# A helical minibinder against a DUF3168 protein

The starting design is a 64-residue minibinder that lays its second and third helices across the strands and neighboring loops of its target, a DUF3168 domain-containing protein from Mycobacteriales.

Target sequence: MARSVVAAARAVAVSGLPGVPVSQRVTSAPPRFVRISRAGGPRDRYIDRALILVECYASTAAGAPDGPQAEADATALLDAFEVAASGGPWAGLWVSDWEPGGLVDYENPQYPKHSRFQFTGTLFVLRI

Starting design: HDDDLDDLLDRLRRRAGGSAAFERFRRRFDRSMDRIRQAGASPADQRYVALLIIRNYQRRHFDQ

Backbone model:
């Protein structure tokens, strides 16, 4: 059964930030959460080079933007994707490589109580 | 069997100085190619995927 590359990316993120909610669609805004989505990338018969967007949101206990936490979370996830490229299937898909993009501090007015650090990267997934 | 790919990987191993990082990449690369071969990919498709993976390694580690 074929699974989406976003599901594999979500599994990597869950492993990198245990206990932090990770989803494609946000229905609530807890103090820390991660959104993962596909932003593009070419898809061939045997390999998907999916461009993913990873957004790390954080707020303090007092309900204010927590920039240091959002940055720490994004950095931890960049490390998790590097590790994922070193081995193993994720959510039933074989991740063969990873190419990280830049890390950006970029506020989201829809979530005024959170800081957001985000990055893109290309996840190389075998389509088999 | 593709001697040009083997030569390229040997050159990359030498350029990487036999680093642990290169050896981890090589094992991952070999496992990935085994899976594509088992899925029935033609030699041409195997070569295409191999080059994509190798080029990504080169960009990340040598093209600065």
């Amino acid at each position: 059964m074929a699974r989406s590359v976003v599901a594999a990316a979500r599994a990597v993120a869950v492993s990198g930030l245990p206990g932090v909610p990770v989803s494609q669609r946000v229905t609530s805004a807890p103090p820390r959460f991660v959104r993962i989505s596909r932003a593009g990338g070419p898809r061939d018969r045997y390999i998907d080079r999916a461009l993913i967007l990873v957004e790390c949101y954080a707020s303090t206990a007092a309900g204010a933007p927590d920039g240091p936490q959002a940055e720490a979370d994004a950095t931890a996830l960049l490390d998790a994707f590097e590790v994922a490229a070193s081995g193993g299937p994720w959510a039933g898909l074989w991740v063969s490589d990873w190419e990280p993009g830049g890390l950006v501090d970029y506020e989201n007015p829809q979530y005024p109580k959170h800081s957001r650090f985000q990055f893109t990267g290309t996840l190389f997934v075998l389509r088999i | 069997h593709d001697d040009d790919l083997d030569d390229l990987l040997d050159r990359l191993r030498r350029r990487a100085g036999g680093s642990a990082a290169f050896e981890r990449f090589r094992r991952r690369f070999d496992r990935s190619m085994d899976r594509i071969r088992q899925a029935g990919a033609s030699p041409a498709d195997q070569r295409y995927v191999a080059l994509l993976i190798i080029r990504n390694y080169q960009r990340r580690h040598f093209d600065q």

Helix 2 runs from target Ser86 and Asp97, past target Trp94, to target Ile128. Helix 3 returns from target Tyr46, over target Ile47 and Phe124, to target Glu82 and Glu99.

All structures and outcomes here are computed predictions about the interface, not measurements. Each design modifies the incumbent, the best design so far, and residues belong to the binder unless marked as the target's.

## The arginines of both helices

The first design combines Arg28→Leu, Arg35→Trp and Arg59→Lys. Arg28 hydrogen-bonds to the backbone of target Ala85 and Ser96 and forms a salt bridge with target Asp97. Arg35 rests on target Trp94 and Ile128, while Arg59 pairs with target Glu99. As modeled, the combination appears to impair binding severely, and no reliable pose emerges. Leucine cannot supply Arg28's polar bonds, which may contribute.

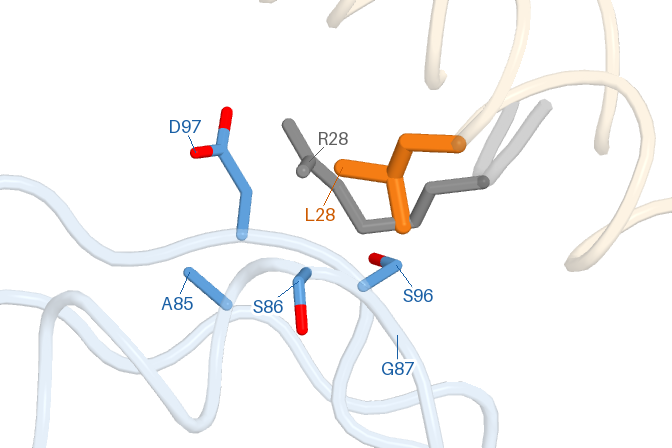
Arg28→Leu near target Ala85, Ser96 and Asp97, with the old side chain gray, the new one orange and target residues blue. Here and below, any dashes link polar atoms that lie close in one sampled model; a bond that most other predictions lack is treated as absent in the text.

Next come Tyr48→Arg, Leu52→Met and Arg60→Tyr. Tyr48 hydrogen-bonds to target Asp44, Leu52 lies against target Arg49, and Arg60 engages target Glu82, Pro100 and the Trp98 backbone. This is probably a much worse binder. Its placement is uncertain, but giving up the salt bridge to target Glu82 is a plausible cost.

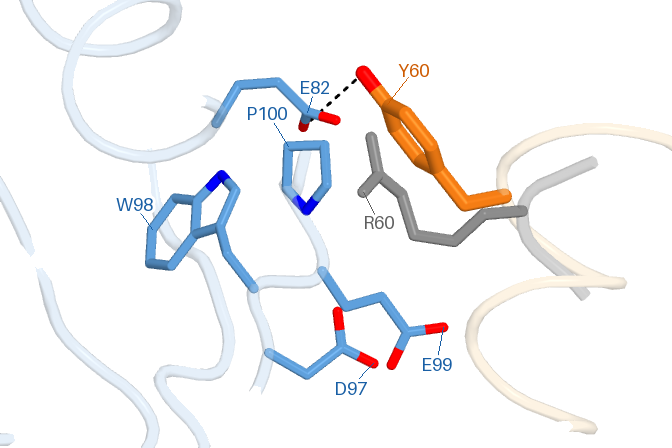
Arg60→Tyr near target Glu82, Trp98 and Pro100.

Arg28→Lys, Arg35→Asp and Tyr48→Phe alter the partners of target Asp97, Trp94 and Asp44, respectively. Checked in silico, the set looks like a major downgrade, with no dependable pose. Even the conservative substitutions may matter, since lysine lacks arginine's spread of hydrogen-bond donors and phenylalanine lacks tyrosine's hydroxyl.

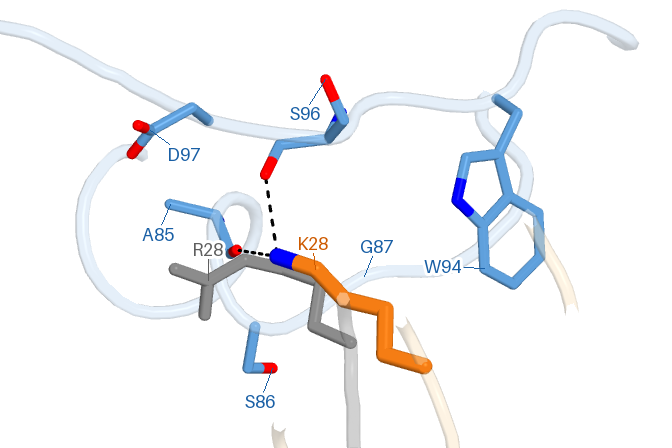
Arg28→Lys near target Ala85, Ser96 and Asp97.

Arg28→His and Arg35→Ile replace the same arginines, while Ser32→Ile removes a hydrogen bond to target Trp94. Predicted engagement is sharply reduced relative to the incumbent. The binder cannot be placed with confidence, perhaps because helix 2 loses several polar attachments at once.

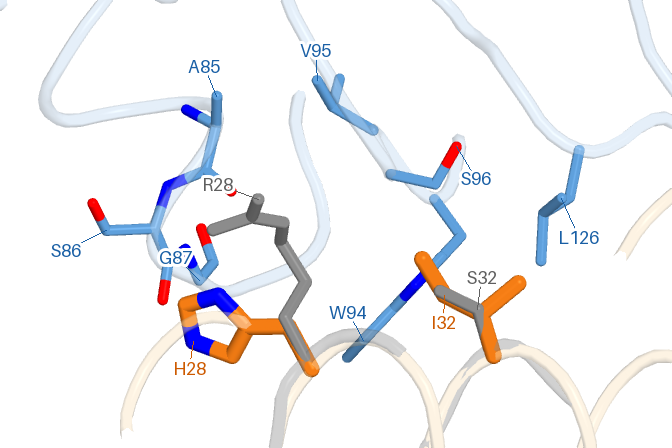
Arg28→His and Ser32→Ile, laid onto the earlier design's pose, near target Ser86, Trp94 and Ser96.

## Across the target's strands

Another design carries Arg31→His, Asp45→Leu and Leu52→Glu. Arg31 grazes target Ser86, Gly87 and Trp94, Asp45 leans on target Tyr46, and Leu52 meets target Arg49. The computed outcome for engagement is a large loss. Glutamate might seem a natural partner for that target arginine, but no trustworthy pose supports the pairing.

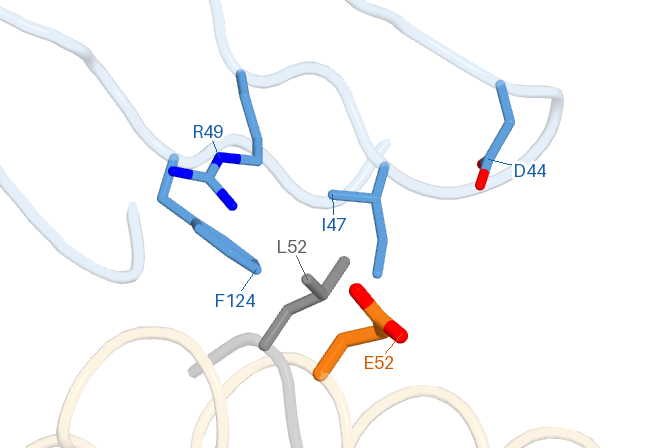
Leu52→Glu near target Ile47, Arg49 and Phe124.

Ile36→Val, Ala39→Asp and Asn56→Arg follow. Ile36 contacts target Tyr46 and Leu126, Ala39 touches target Ile128, and Asn56 sits on target Phe124 while hydrogen-bonding to target Asp97. Modeled together, they appear to weaken binding greatly. The pose is unresolved, although new charges beside hydrophobic surfaces could be responsible.

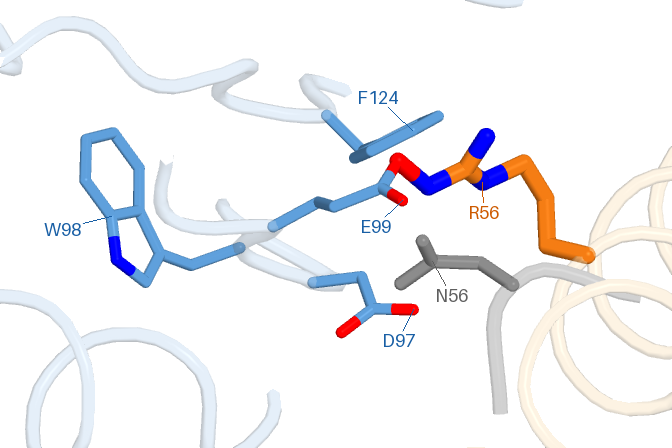
Asn56→Arg near target Asp97, Glu99 and Phe124.

Ser32→Asp alone changes the serine bonded to target Trp94. The prediction is a probably worse binder, without a settled pose. A carboxylate is costly to withdraw from water, and in these surroundings it may not recover that cost.

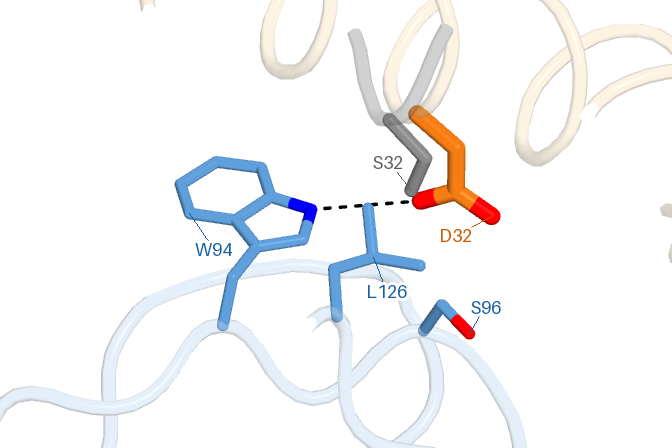
Ser32→Asp near target Trp94, Ser96 and Leu126.

## Helix 2 and the connecting loop

Arg28→Ser, Gly40→Phe and Tyr48→Arg change the partners of target Asp97 and Asp44, along with a loop glycine that skims target Tyr46. In silico, this looks like a downgrade. Ser28 bonds to the backbone of target Ala85, Gly87 and Ser96, Phe40 covers target Tyr46 and Ile128, and Arg48 also meets target Tyr46, which loses contact with binder Ile36 and Ala41. The gains may not repay the missing bonds to the two target aspartates.

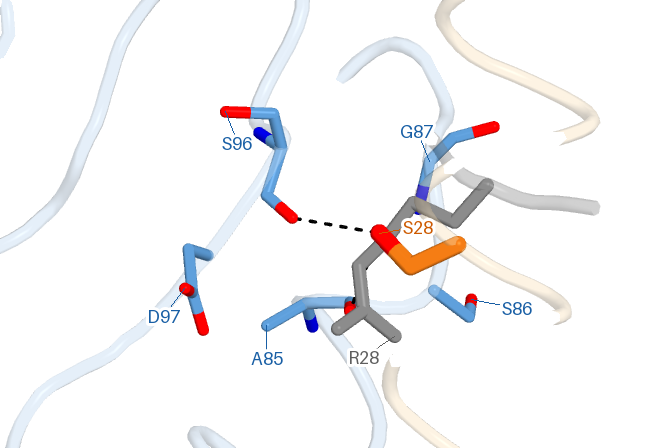
Arg28→Ser near target Ala85, Gly87, Ser96 and Asp97.

Arg28→His returns with Arg35→Ala and Ile36→Lys, at positions contacting target Asp97, Trp94 and Leu126, respectively. Computed engagement falls far below the incumbent's, and no convincing pose is found. Losing Arg28's salt bridge while putting a charge into hydrophobic packing is a possible explanation.

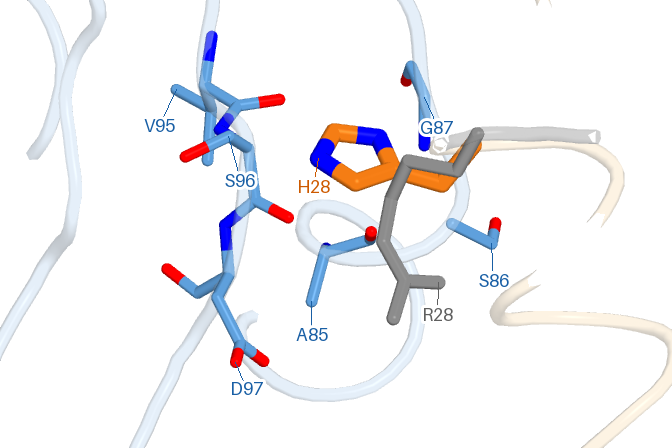
Arg28→His near target Ala85, Ser96 and Asp97.

Arg28→Met, Arg31→Gln and Asp45→Thr replace two arginines near target Ser86 and the aspartate on target Tyr46. The predicted outcome is a heavy loss of engagement, with the geometry uncertain. Methionine is long and flexible, but presumably cannot stand in for arginine's charged tip.

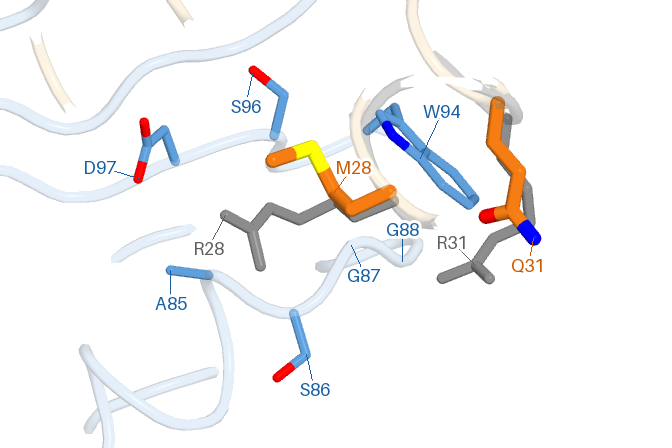
Arg28→Met and Arg31→Gln near target Ser86, Trp94 and Asp97.

## Helix 3 over target Ile47 and Phe124

Still working from the starting design, Asn56→Ala trims the residue touching target Asp97 and Phe124. As modeled, it appears to enhance binding, and this design becomes the incumbent. Ala56 gives up the hydrogen bond but stays on target Phe124, and Ile53 now settles against target Ile47. A small, helix-favoring side chain may let helix 3 seat better.

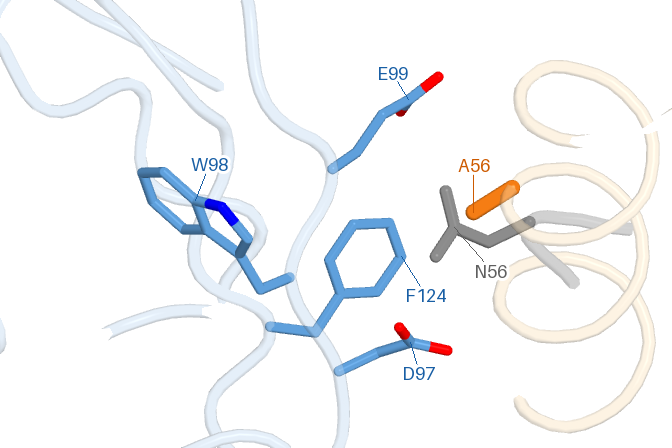
Asn56→Ala near target Asp97 and Phe124.

Phe25→Tyr, Ala39→Phe and Leu52→Trp enlarge three side chains. Phe25 only brushes target Asp97, while Ala39 and Leu52 contact target Ile128 and Arg49. This is predicted to be a much worse binder. Tyr25 makes no lasting contact, Phe39 adds target Tyr46, and Trp52 adds target Phe124, but Val49 and Ile53 both leave target Ile47. The extra bulk may prop helix 3 away from the strand.

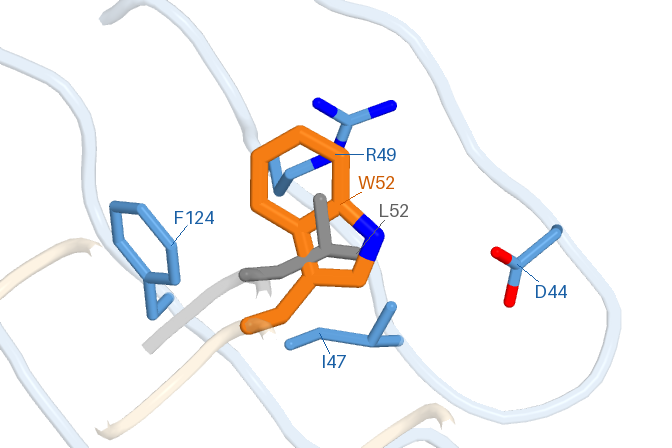
Leu52→Trp near target Ile47, Arg49 and Phe124.

The next design has Arg35→Gln, Asp45→Ile and Leu52→Asp. In this incumbent, Arg35 lies on target Trp94, Leu52 meets target Arg49, and Asp45 touches target Tyr46 and forms a salt bridge with target Arg45. Checked computationally, it looks like a steep downgrade. No firm pose results, but the removed salt bridge and a charge near target Ile47 are both suspects.

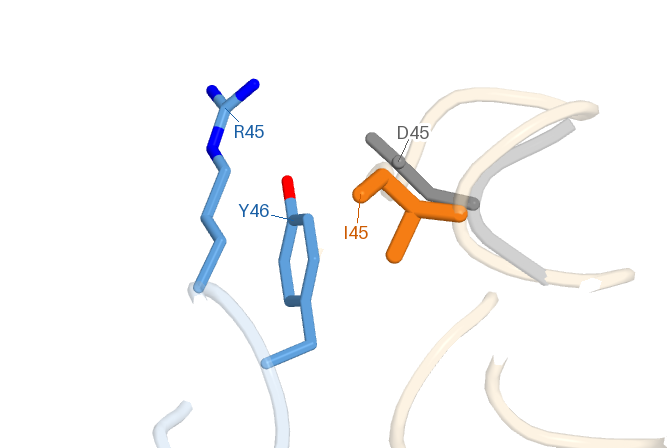
Asp45→Ile, laid onto the earlier design's pose, near target Arg45 and Tyr46.

Phe25→Leu, Ala39→Val and Leu52→Phe revisit the positions beside target Asp97, Ile128 and Arg49. Modeled engagement is greatly reduced relative to the incumbent. Leu25 has no stable partner, Val39 hardly reaches target Ile128, and Phe52 lies on target Ile47 and Phe124. Despite some gains elsewhere, Val49 again loses target Ile47 and Ile36 loses target Leu126, suggesting that the larger residues disturb their neighbors' fit.

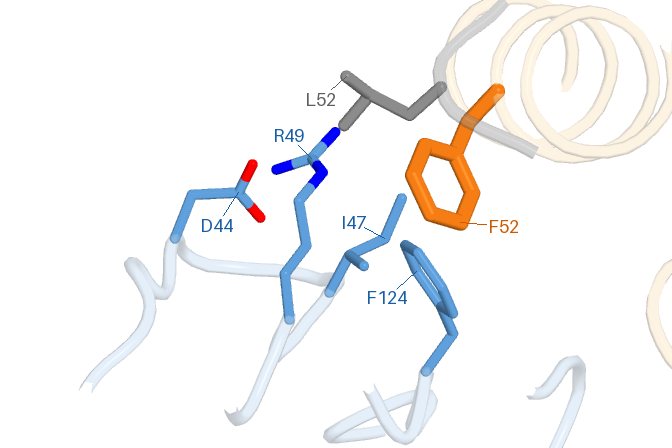
Leu52→Phe near target Ile47, Arg49 and Phe124.

## Both helices around target Ser96

Arg31→Ile, Ile53→Leu and Asp63→Gly come together. In the incumbent, Arg31 bonds to the backbone of target Ser86, Ile53 rests on target Ile47, and Asp63 has no consistent target contact. The predicted outcome for engagement is an improvement, and all three are carried forward. Ile31 lies against target Trp94, Leu53 makes only glancing contacts, and Gly63 makes no steady ones. Ser32 now bonds to target Ser96 and joins Arg35 on target Leu126. Better seating of helix 2 may explain the gain, though no single substitution can be credited.

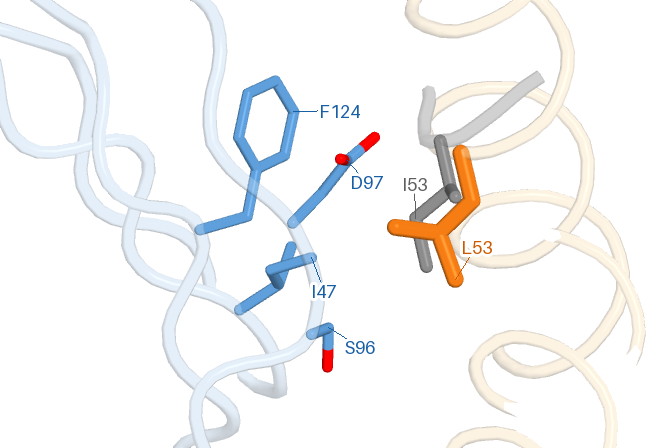
Ile53→Leu near target Ile47, Ser96, Asp97 and Phe124.

Ser32→Asp, Leu52→Ile and Gln58→Lys change the serine on target Ser96 and Leu126, the leucine on target Arg49, and a glutamine with no regular partner. The modeled combination appears to strengthen binding and becomes the incumbent. Asp32 hydrogen-bonds to both target Trp94 and Ser96, Ile52 spans target Ile47, Arg49 and Phe124, and Lys58 stays unengaged. Arg60 also regains its bond to the backbone of target Trp98. Because Ser32→Asp alone fares worse in the starting design, either its value depends on its neighbors or the accompanying substitutions outweigh its cost.

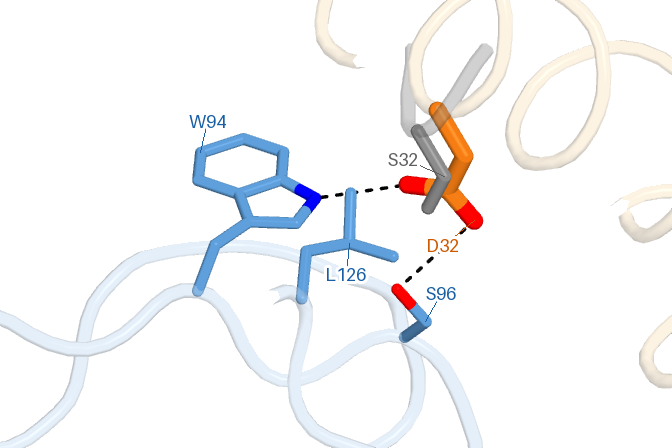
Ser32→Asp beside target Trp94, Ser96 and Leu126.

## The whole interface

This last design is the best overall and is predicted to bind far better than the start. It carries Arg31→Ile, Ser32→Asp, Leu52→Ile, Ile53→Leu, Asn56→Ala, Gln58→Lys and Asp63→Gly.

Final design: HDDDLDDLLDRLRRRAGGSAAFERFRRRFDIDMDRIRQAGASPADQRYVALILIRAYKRRHFGQ

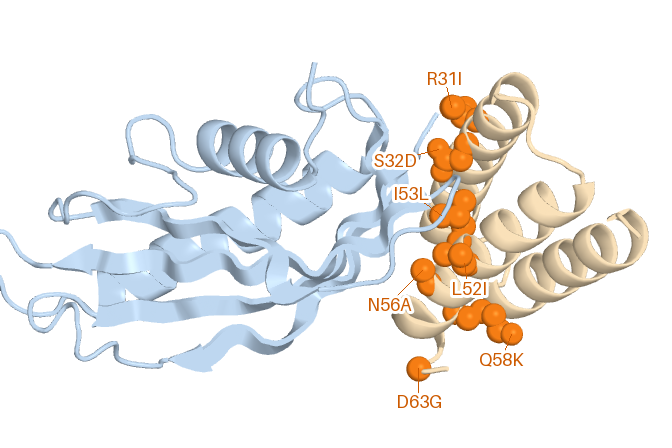
The final complex, with the target pale blue, the binder pale orange and side chains that differ from the start as orange spheres.

The predictions favor arginines at binder positions 28, 59 and 60, facing target Asp97, Glu99 and Glu82, and another at 35 lying across target Trp94, Leu126 and Ile128. Every design replacing one of them fares worse, although always with other substitutions present. At the target's Asp44 and Tyr46 loop, the favored designs keep binder Tyr48 and Asp45.

Across the strands, the predictions favor modest aliphatic side chains: Ile31 on target Trp94, Ile36 on target Leu126, Ala39 on target Ile128, and Val49 and Ile52 on target Ile47. Ala56 on target Phe124 is the only substitution shown to help by itself. Position 32 appears to suit a small hydrogen-bonding residue, with aspartate favored only in the final combination. The predictions argue against combinations that put aromatic bulk or negative charge at 39 or 52, or that gain new contacts by sacrificing Val49's hold on target Ile47.